Researcher: The starting design is an antibody Fv against holo-[acyl-carrier-protein] synthase from Spiroplasma.

Target sequence: MIKNVGIDIIQNKRIKLSTAFIQKVLSPAEIKQYATFFDKNAQRQFLAGRWAAKEALVKALESKLILNQVTICLKDDNNLHAEGLSLEQNELVHVSISHEREYSVGFAIFSTF

Starting design: VH: QVQLVQSGAEVAKPGTSVKLSCKASGYTSTLYIMQWVKQRPGQGLEWIGTIYPNIGYIGYAQKFQGKATLTADKSSKTVYMHLSSLASEDSAVYYCARETIDSENSMAYWGQGTSVTVSS VL: DIVMTQSHLSMSTSLGDPVSITCKASQDVIYQVAWYQQKPGQSPRRLIYSSKKREIGVPDRFTGSGAGTDFTFTISSVQAEDLAVYYCQQQFYSPFTFGGGTKLEIK

Computed backbone of the complex, before any changes:
């Protein structure tokens, strides 16, 4: 049963690539991925996508998150997964990220079964 | 029990090229990066570049732009480095190293190194 | 490019004593620093990543610390097999530069 959804949109050029902001939003695993991009536009897009998805999670869960304790990662099923959430056994979350040239969108579904 | 096996030693003339390989064997994750490192005799470690085969990302140190070219064959779990226009300063041991990037508990593996000797 | 400076080219110590090796980054690299051990005639081995995380199978006597620009690698009680050159590497800004190395000698 879908309990809630969240969506957030971030303009990529608004992203500041300061170390303070990166550490606030990204988990250690995500910072490693961020660092693999040599192009600042790719880095902004990655950071904006992860930020938008985590804000979407906040909306879907209707609770605050410590953003850098949540990892959004690609798994072997080729889907994004959110890790580091405190979910009950009957609770489920799905996340997705989409990009355009100037914007990144994060989407989250919170479900129970 | 991941092992990285690099190709054998190379002896080459100045102005020629060589292609080095680095093959992963054993159980491996599909989400990893491979970095290449140069070490001249009696010298320290020098980063050449990194390849992320799953997304096709390749980055080089500026010193190695045009000198080194990284490619990957995902089906054979092999990464290659092509060195062009060889000169005496390219004589070194070249290492490949693999790191996982899909977990908080990263693992790193290093190949045994490939010696390249450029002599006239 | 970020310069990683290891101030000592070599250090001499006695078995059982602690030793600390420092590494200074020319810019803030957060905690994205790894430490490597290279024994004579061998490939490098990563001991520490993300400044303080120990690789699986690395003995407890090896620790790392620091953030920002100042990083320290410590061996709490030096063993004979610790004879090696130790390198730091920053992994935050491409190119992922290494420090110049510090050779640890055992008296």

How does it sit?

Modeller: It has no reliably predicted placement, so no contacts can be assigned. All structures and outcomes here are computed, not measured. H: and L: mark the heavy and light chains, each numbered sequentially; target residues have no prefix. Each round modifies the template, the best design so far.

Researcher: Round 1 changes H: glutamate 99 to arginine, in CDR-H3. What does that do to the strength of the complex?

Modeller: It is predicted to weaken it. The charge reverses, but the placement stays uncertain.

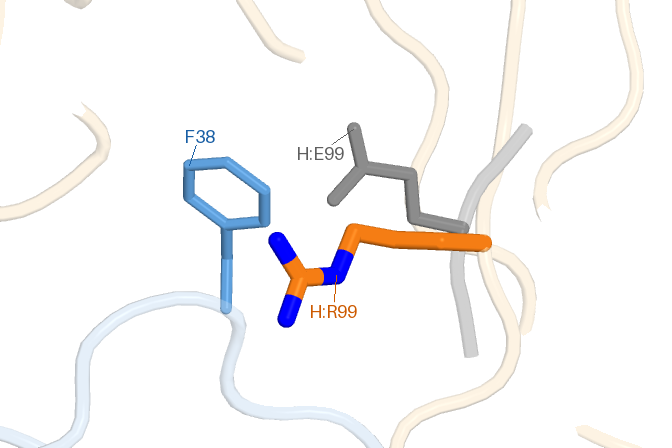
H: glutamate 99 to arginine near Phe38, with the old binder overlaid on the new pose, the old side chain gray, the new orange and target residues blue. These views use one predicted model apiece and draw its polar contacts as dashes; the description keeps to bonds found in a majority of the models.

Researcher: Round 2 takes L: phenylalanine 92 to tryptophan, in CDR-L3, also without known partners. Is binding enhanced?

Modeller: No, diminished in the prediction. The larger ring brings no dependable interface.

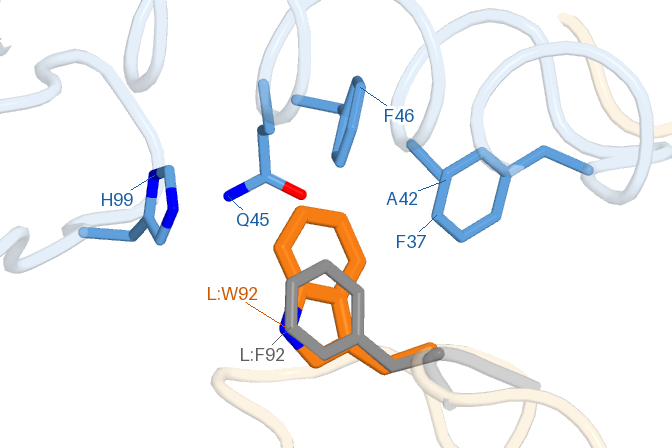
L: phenylalanine 92 to tryptophan, overlaid near Phe37, Gln45 and Phe46.

Researcher: Round 3 is H: glutamate 104 to arginine, in CDR-H3. Is it a stronger or weaker binder than the template?

Modeller: Predicted weaker. Neither charge has an identifiable partner, so the cause is unclear.

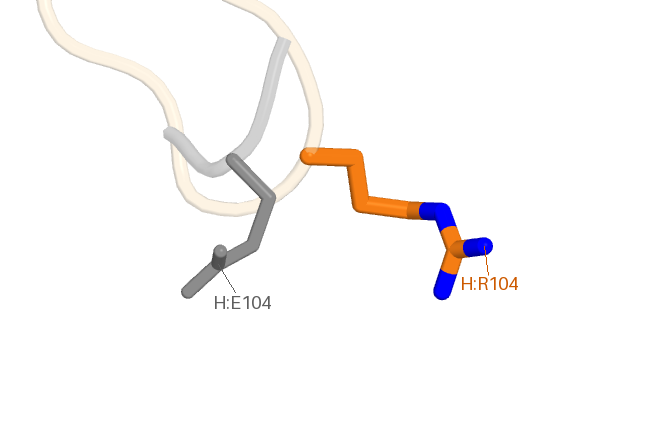
H: glutamate 104 to arginine, overlaid, with no target residue close enough to draw.

Researcher: Round 4 pairs H: isoleucine 55 to tryptophan, in CDR-H2, with H: glutamate 99 to valine. What happens to the complex?

Modeller: It weakens in the model. Docking remains unresolved, and the effects of added bulk and lost charge cannot be separated.

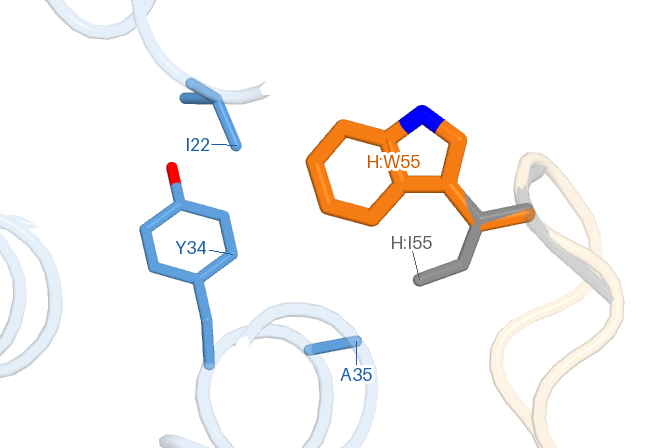
H: isoleucine 55 to tryptophan, overlaid near Ile22, Tyr34 and Ala35.

Researcher: Round 5 is L: phenylalanine 92 to proline. Does that enhance binding?

Modeller: No, predicted binding falls. Proline removes the aromatic ring and constrains the backbone, but no contacts show whether either matters.

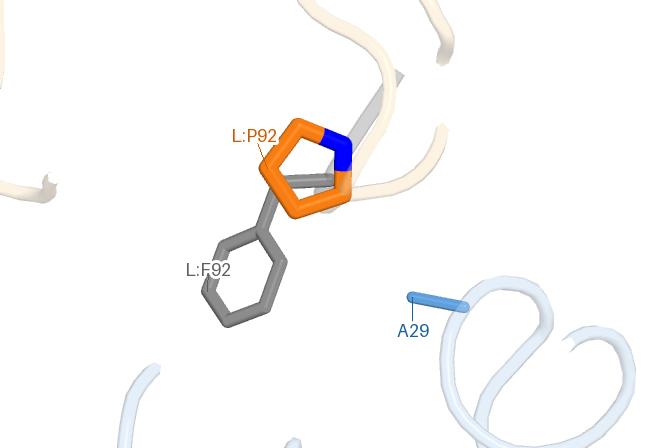
L: phenylalanine 92 to proline, overlaid near Ala29.

Researcher: Round 6 combines H: serine 103 to arginine and H: glutamate 104 to alanine, both without assigned contacts. Stronger or weaker?

Modeller: Weaker, as modelled. CDR-H3 becomes more positive without finding a definite site.

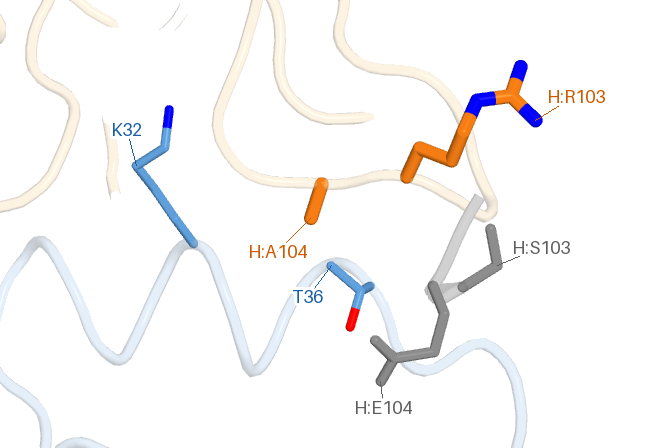
H: serine 103 to arginine and H: glutamate 104 to alanine, overlaid near Lys32 and Thr36.

Researcher: Round 7 changes L: isoleucine 30 to glycine, in CDR-L1. How does the complex respond?

Modeller: It is expected to weaken. A hydrophobic side chain goes and the loop may loosen, though neither version docks convincingly.

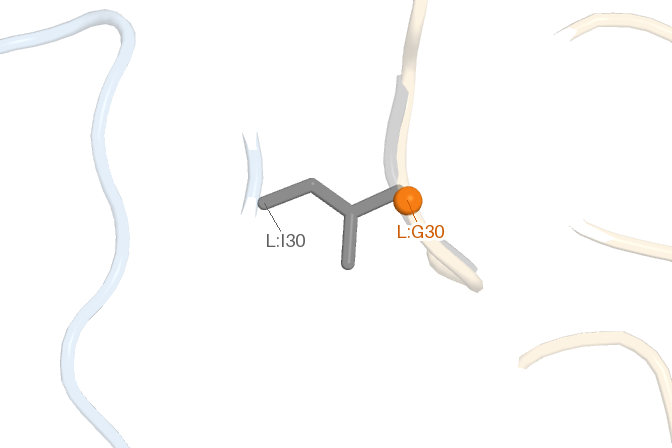
L: isoleucine 30 to glycine, overlaid, with no target residue within drawing range.

Researcher: Round 8 is H: glutamate 104 to glutamine. Is binding enhanced?

Modeller: No, computed binding declines. This keeps the shape and removes the charge, with no contacts to explain the loss.

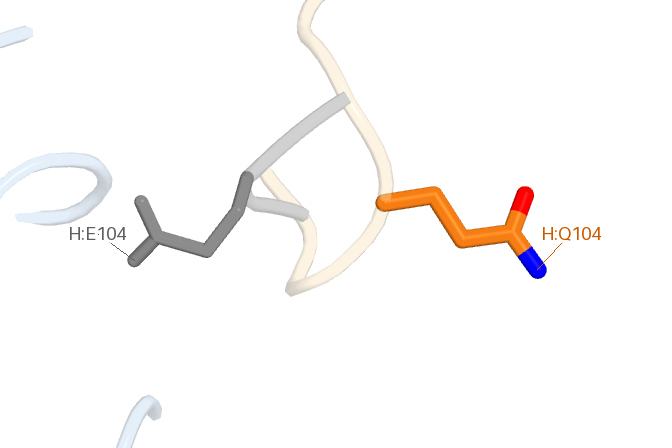
H: glutamate 104 to glutamine, overlaid, with no target residue nearby to show.

Researcher: Round 9 joins L: phenylalanine 92 to threonine with L: tyrosine 93 to serine. Is that stronger or weaker?

Modeller: Predicted weaker. Two CDR-L3 rings give way to small polar groups, and the Fv remains unplaced.

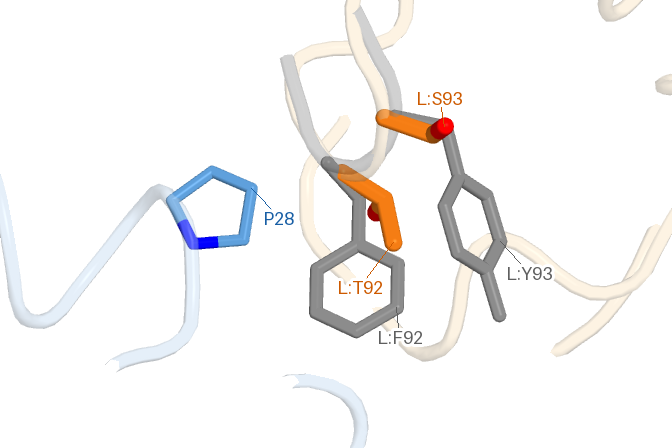
L: phenylalanine 92 to threonine and L: tyrosine 93 to serine, overlaid near Pro28.

Researcher: Round 10 takes L: phenylalanine 92 to valine. What does that do to the complex?

Modeller: It weakens it in the prediction. A small branched hydrophobe does not settle the pose.

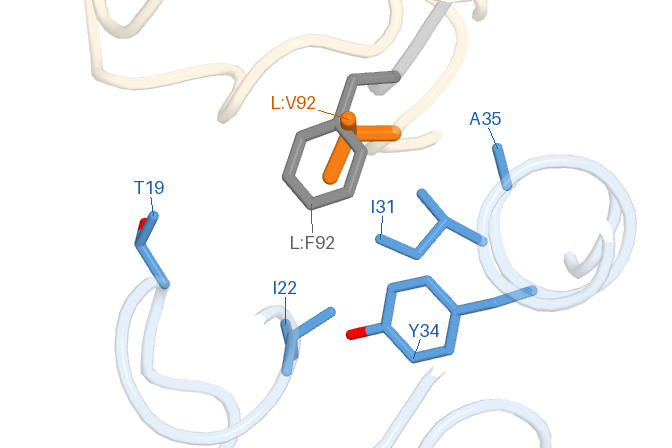
L: phenylalanine 92 to valine, with Thr19, Ile22, Ile31 and Tyr34.

Researcher: Round 11 is H: isoleucine 33 to phenylalanine, in CDR-H1. Does binding improve?

Modeller: No, modelled binding drops. Neither the branched chain nor the ring has trustworthy contacts, so the reason stays open.

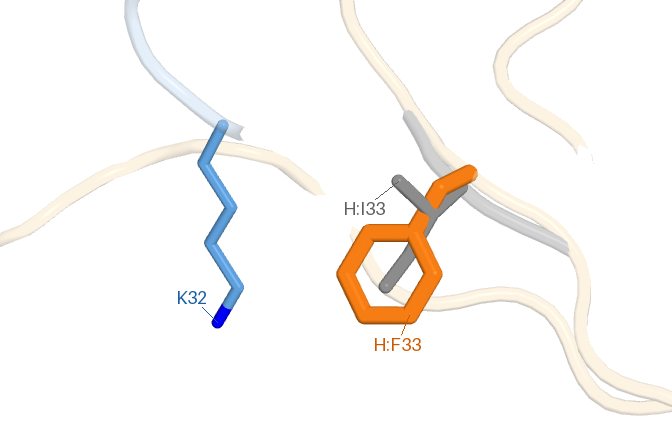
H: isoleucine 33 to phenylalanine, overlaid near Lys32.

Researcher: Round 12 pairs L: tyrosine 31 to phenylalanine, in CDR-L1, with L: phenylalanine 96 to asparagine, in CDR-L3. Stronger or weaker?

Modeller: Computed to be weaker. A hydroxyl and a ring disappear together, and the orientation is still undetermined.

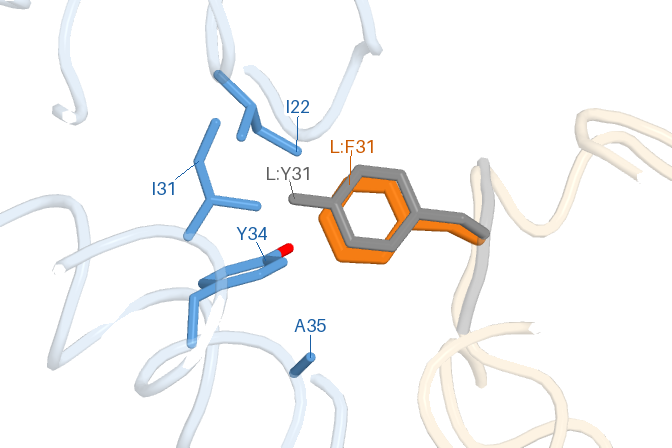
L: tyrosine 31 to phenylalanine, overlaid near Ile22, Ile31 and Tyr34.

Researcher: Round 13 is L: phenylalanine 92 to isoleucine. What happens to the strength of the complex?

Modeller: It is predicted to fall, again without a credible pose. Phenylalanine outperforms every replacement so far, perhaps through its size and flat shape.

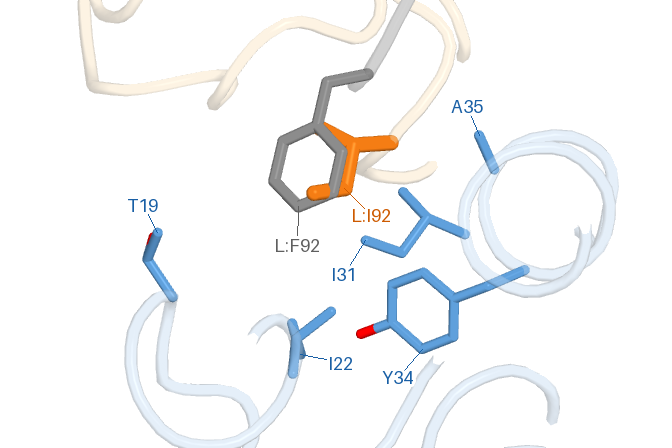
L: phenylalanine 92 to isoleucine, with Thr19, Ile22, Ile31 and Tyr34.

Researcher: Round 14 changes H: tyrosine 52 to arginine, in CDR-H2, where the tyrosine has no known partner. Is binding enhanced?

Modeller: Yes, greatly enhanced in the prediction, and the Fv now has a defined placement. H:Arg52 hydrogen-bonds to the backbone of Gln33 and to the side chains of Gln33 and Thr36, packing against both residues. Its reach and multiple hydrogen-bond donors probably suit this polar stretch of helix. This becomes the template.

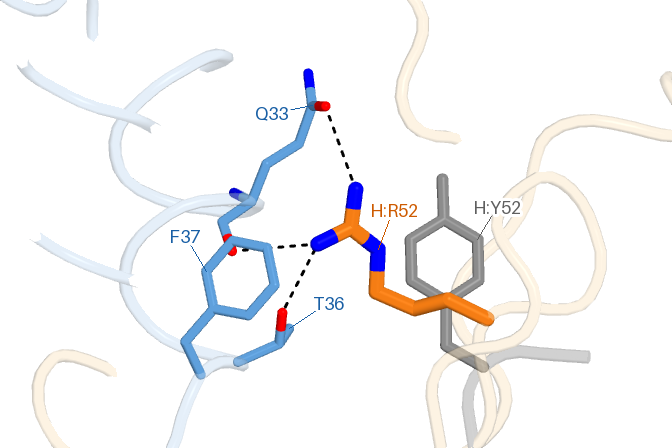
H: tyrosine 52 to arginine, with Gln33, Thr36 and Phe37.

Researcher: Round 15 is H: serine 103 to tyrosine, in CDR-H3. The serine only grazes Ala29. Is the variant stronger or weaker?

Modeller: Predicted weaker, so the serine stays. Tyrosine still just brushes Ala29, while H:Ser29 loses its hydrogen bond to Asp76 and H:Ile33 its packing on Thr36. The extra bulk may shift the Fv without adding useful contact.

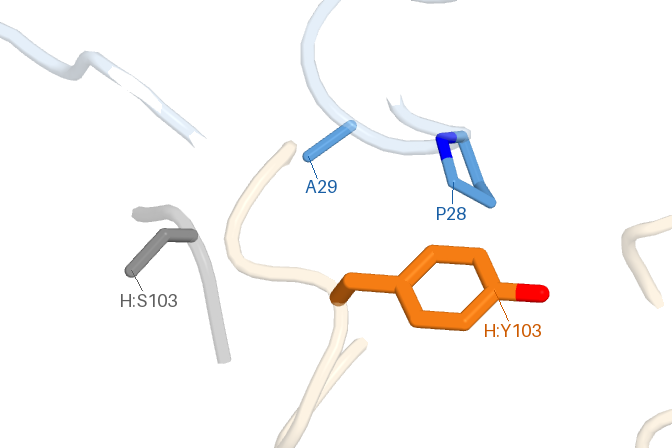
H: serine 103 to tyrosine, overlaid near Pro28 and Ala29.

Researcher: Round 16 takes H: glutamate 99 to tyrosine. The glutamate rests against Lys32. What does this do to the complex?

Modeller: It weakens it sharply in the model, and the placement becomes uncertain again. An acid probably suits the positive Lys32, which fits the earlier setbacks with arginine and the valine-containing pair. The template keeps its glutamate.

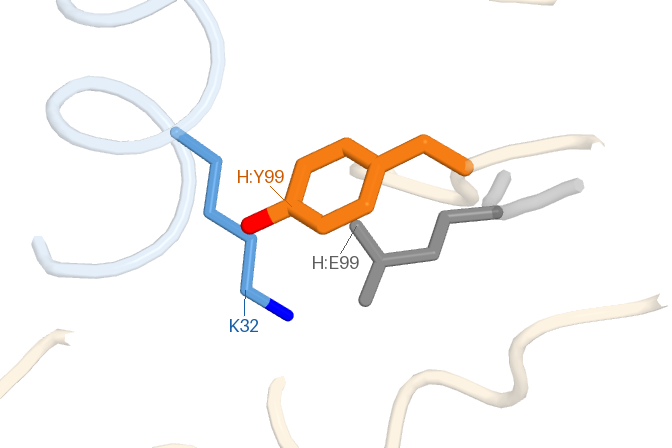
H: glutamate 99 to tyrosine, with Lys32.

Researcher: Round 17 combines H: asparagine 54 to arginine, in CDR-H2, with H: serine 106 to phenylalanine, in CDR-H3. The asparagine skims Leu74, and the serine hydrogen-bonds to Lys32. Is binding enhanced?

Modeller: Yes, predicted binding improves, and both substitutions enter the template. H:Arg54 packs against Leu74, hydrogen-bonds to Asn78 and the Lys75 backbone, and forms a salt bridge with Asp76. H:Phe106 trades the hydrogen bond for packing on Pro28 and Ala29. A long cation plausibly suits the first patch and a ring the nonpolar second, but neither can be credited alone.

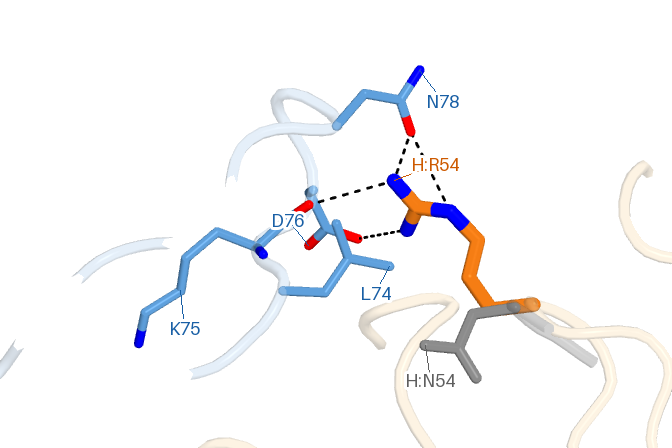
H: asparagine 54 to arginine, with Leu74, Lys75, Asp76 and Asn78.

Researcher: Round 18 is H: tyrosine 57 to serine, in CDR-H2. The tyrosine hydrogen-bonds to the backbone of Thr36 and Phe38 and lies against Thr36 and Phe37. Stronger or weaker?

Modeller: Predicted stronger, and it is kept. H:Ser57 hydrogen-bonds to the backbone of Thr36 and Phe37 and still touches Phe37. H:Thr50 gains packing on Phe38, L:Tyr31 gains packing on Ile31, and H:Ile101 makes a backbone hydrogen bond to Gln33. In exchange, H:Ile33 leaves Lys32, and H:Arg52 loses its Gln33 side-chain bond and Thr36 packing. The smaller residue probably lets the Fv reseat while keeping a hydroxyl for the target backbone.

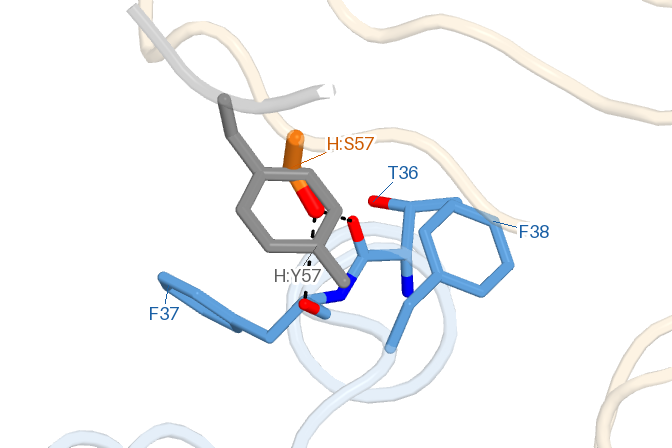
H: tyrosine 57 to serine, with Thr36, Phe37 and Phe38.

Researcher: Which design is best overall?

Modeller: The one carrying H:Arg52, H:Arg54, H:Ser57 and H:Phe106. It is predicted to bind far better than the start, with a well-defined interface.

Final design: VH: QVQLVQSGAEVAKPGTSVKLSCKASGYTSTLYIMQWVKQRPGQGLEWIGTIRPRIGSIGYAQKFQGKATLTADKSSKTVYMHLSSLASEDSAVYYCARETIDSENFMAYWGQGTSVTVSS VL: DIVMTQSHLSMSTSLGDPVSITCKASQDVIYQVAWYQQKPGQSPRRLIYSSKKREIGVPDRFTGSGAGTDFTFTISSVQAEDLAVYYCQQQFYSPFTFGGGTKLEIK

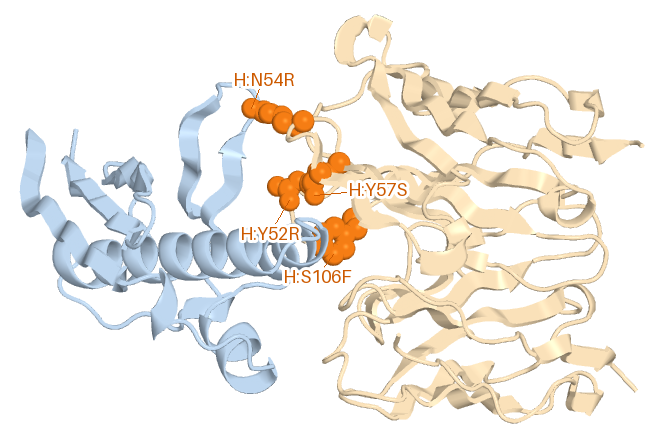
The whole final complex, with the target pale blue, the binder pale orange and the side chains that differ from the start as orange spheres.

Researcher: What does this target want from a binder?

Modeller: The predictions favor gripping the helix from Pro28 to Thr36 and the loop after it. Arginine at H:52, the largest gain, hydrogen-bonds to Thr36 and the Gln33 backbone. An acid at H:99 forms a salt bridge with Lys32, and a small hydroxyl residue at H:57 engages the target backbone.

Favored as a pair are phenylalanine at H:106, now against Ala29 and Lys32, and arginine at H:54, which holds Leu74, Lys75 and Asn78, though its Asp76 salt bridge does not persist.

The light chain supplies hydrophobic packing: L:Phe92 covers Thr19, Ile22, Ile31 and Tyr34, L:Ile30 and L:Tyr31 also meet Ile31, and L:Phe96 lies on Ala35, Thr36 and Phe38.

The predictions disfavor losing the acid at H:99 and putting tyrosine at H:57 or H:103. Replacing L:Phe92, L:Ile30, H:Ile33 or H:Glu104 also looks unfavorable, though that evidence comes from designs without a settled pose.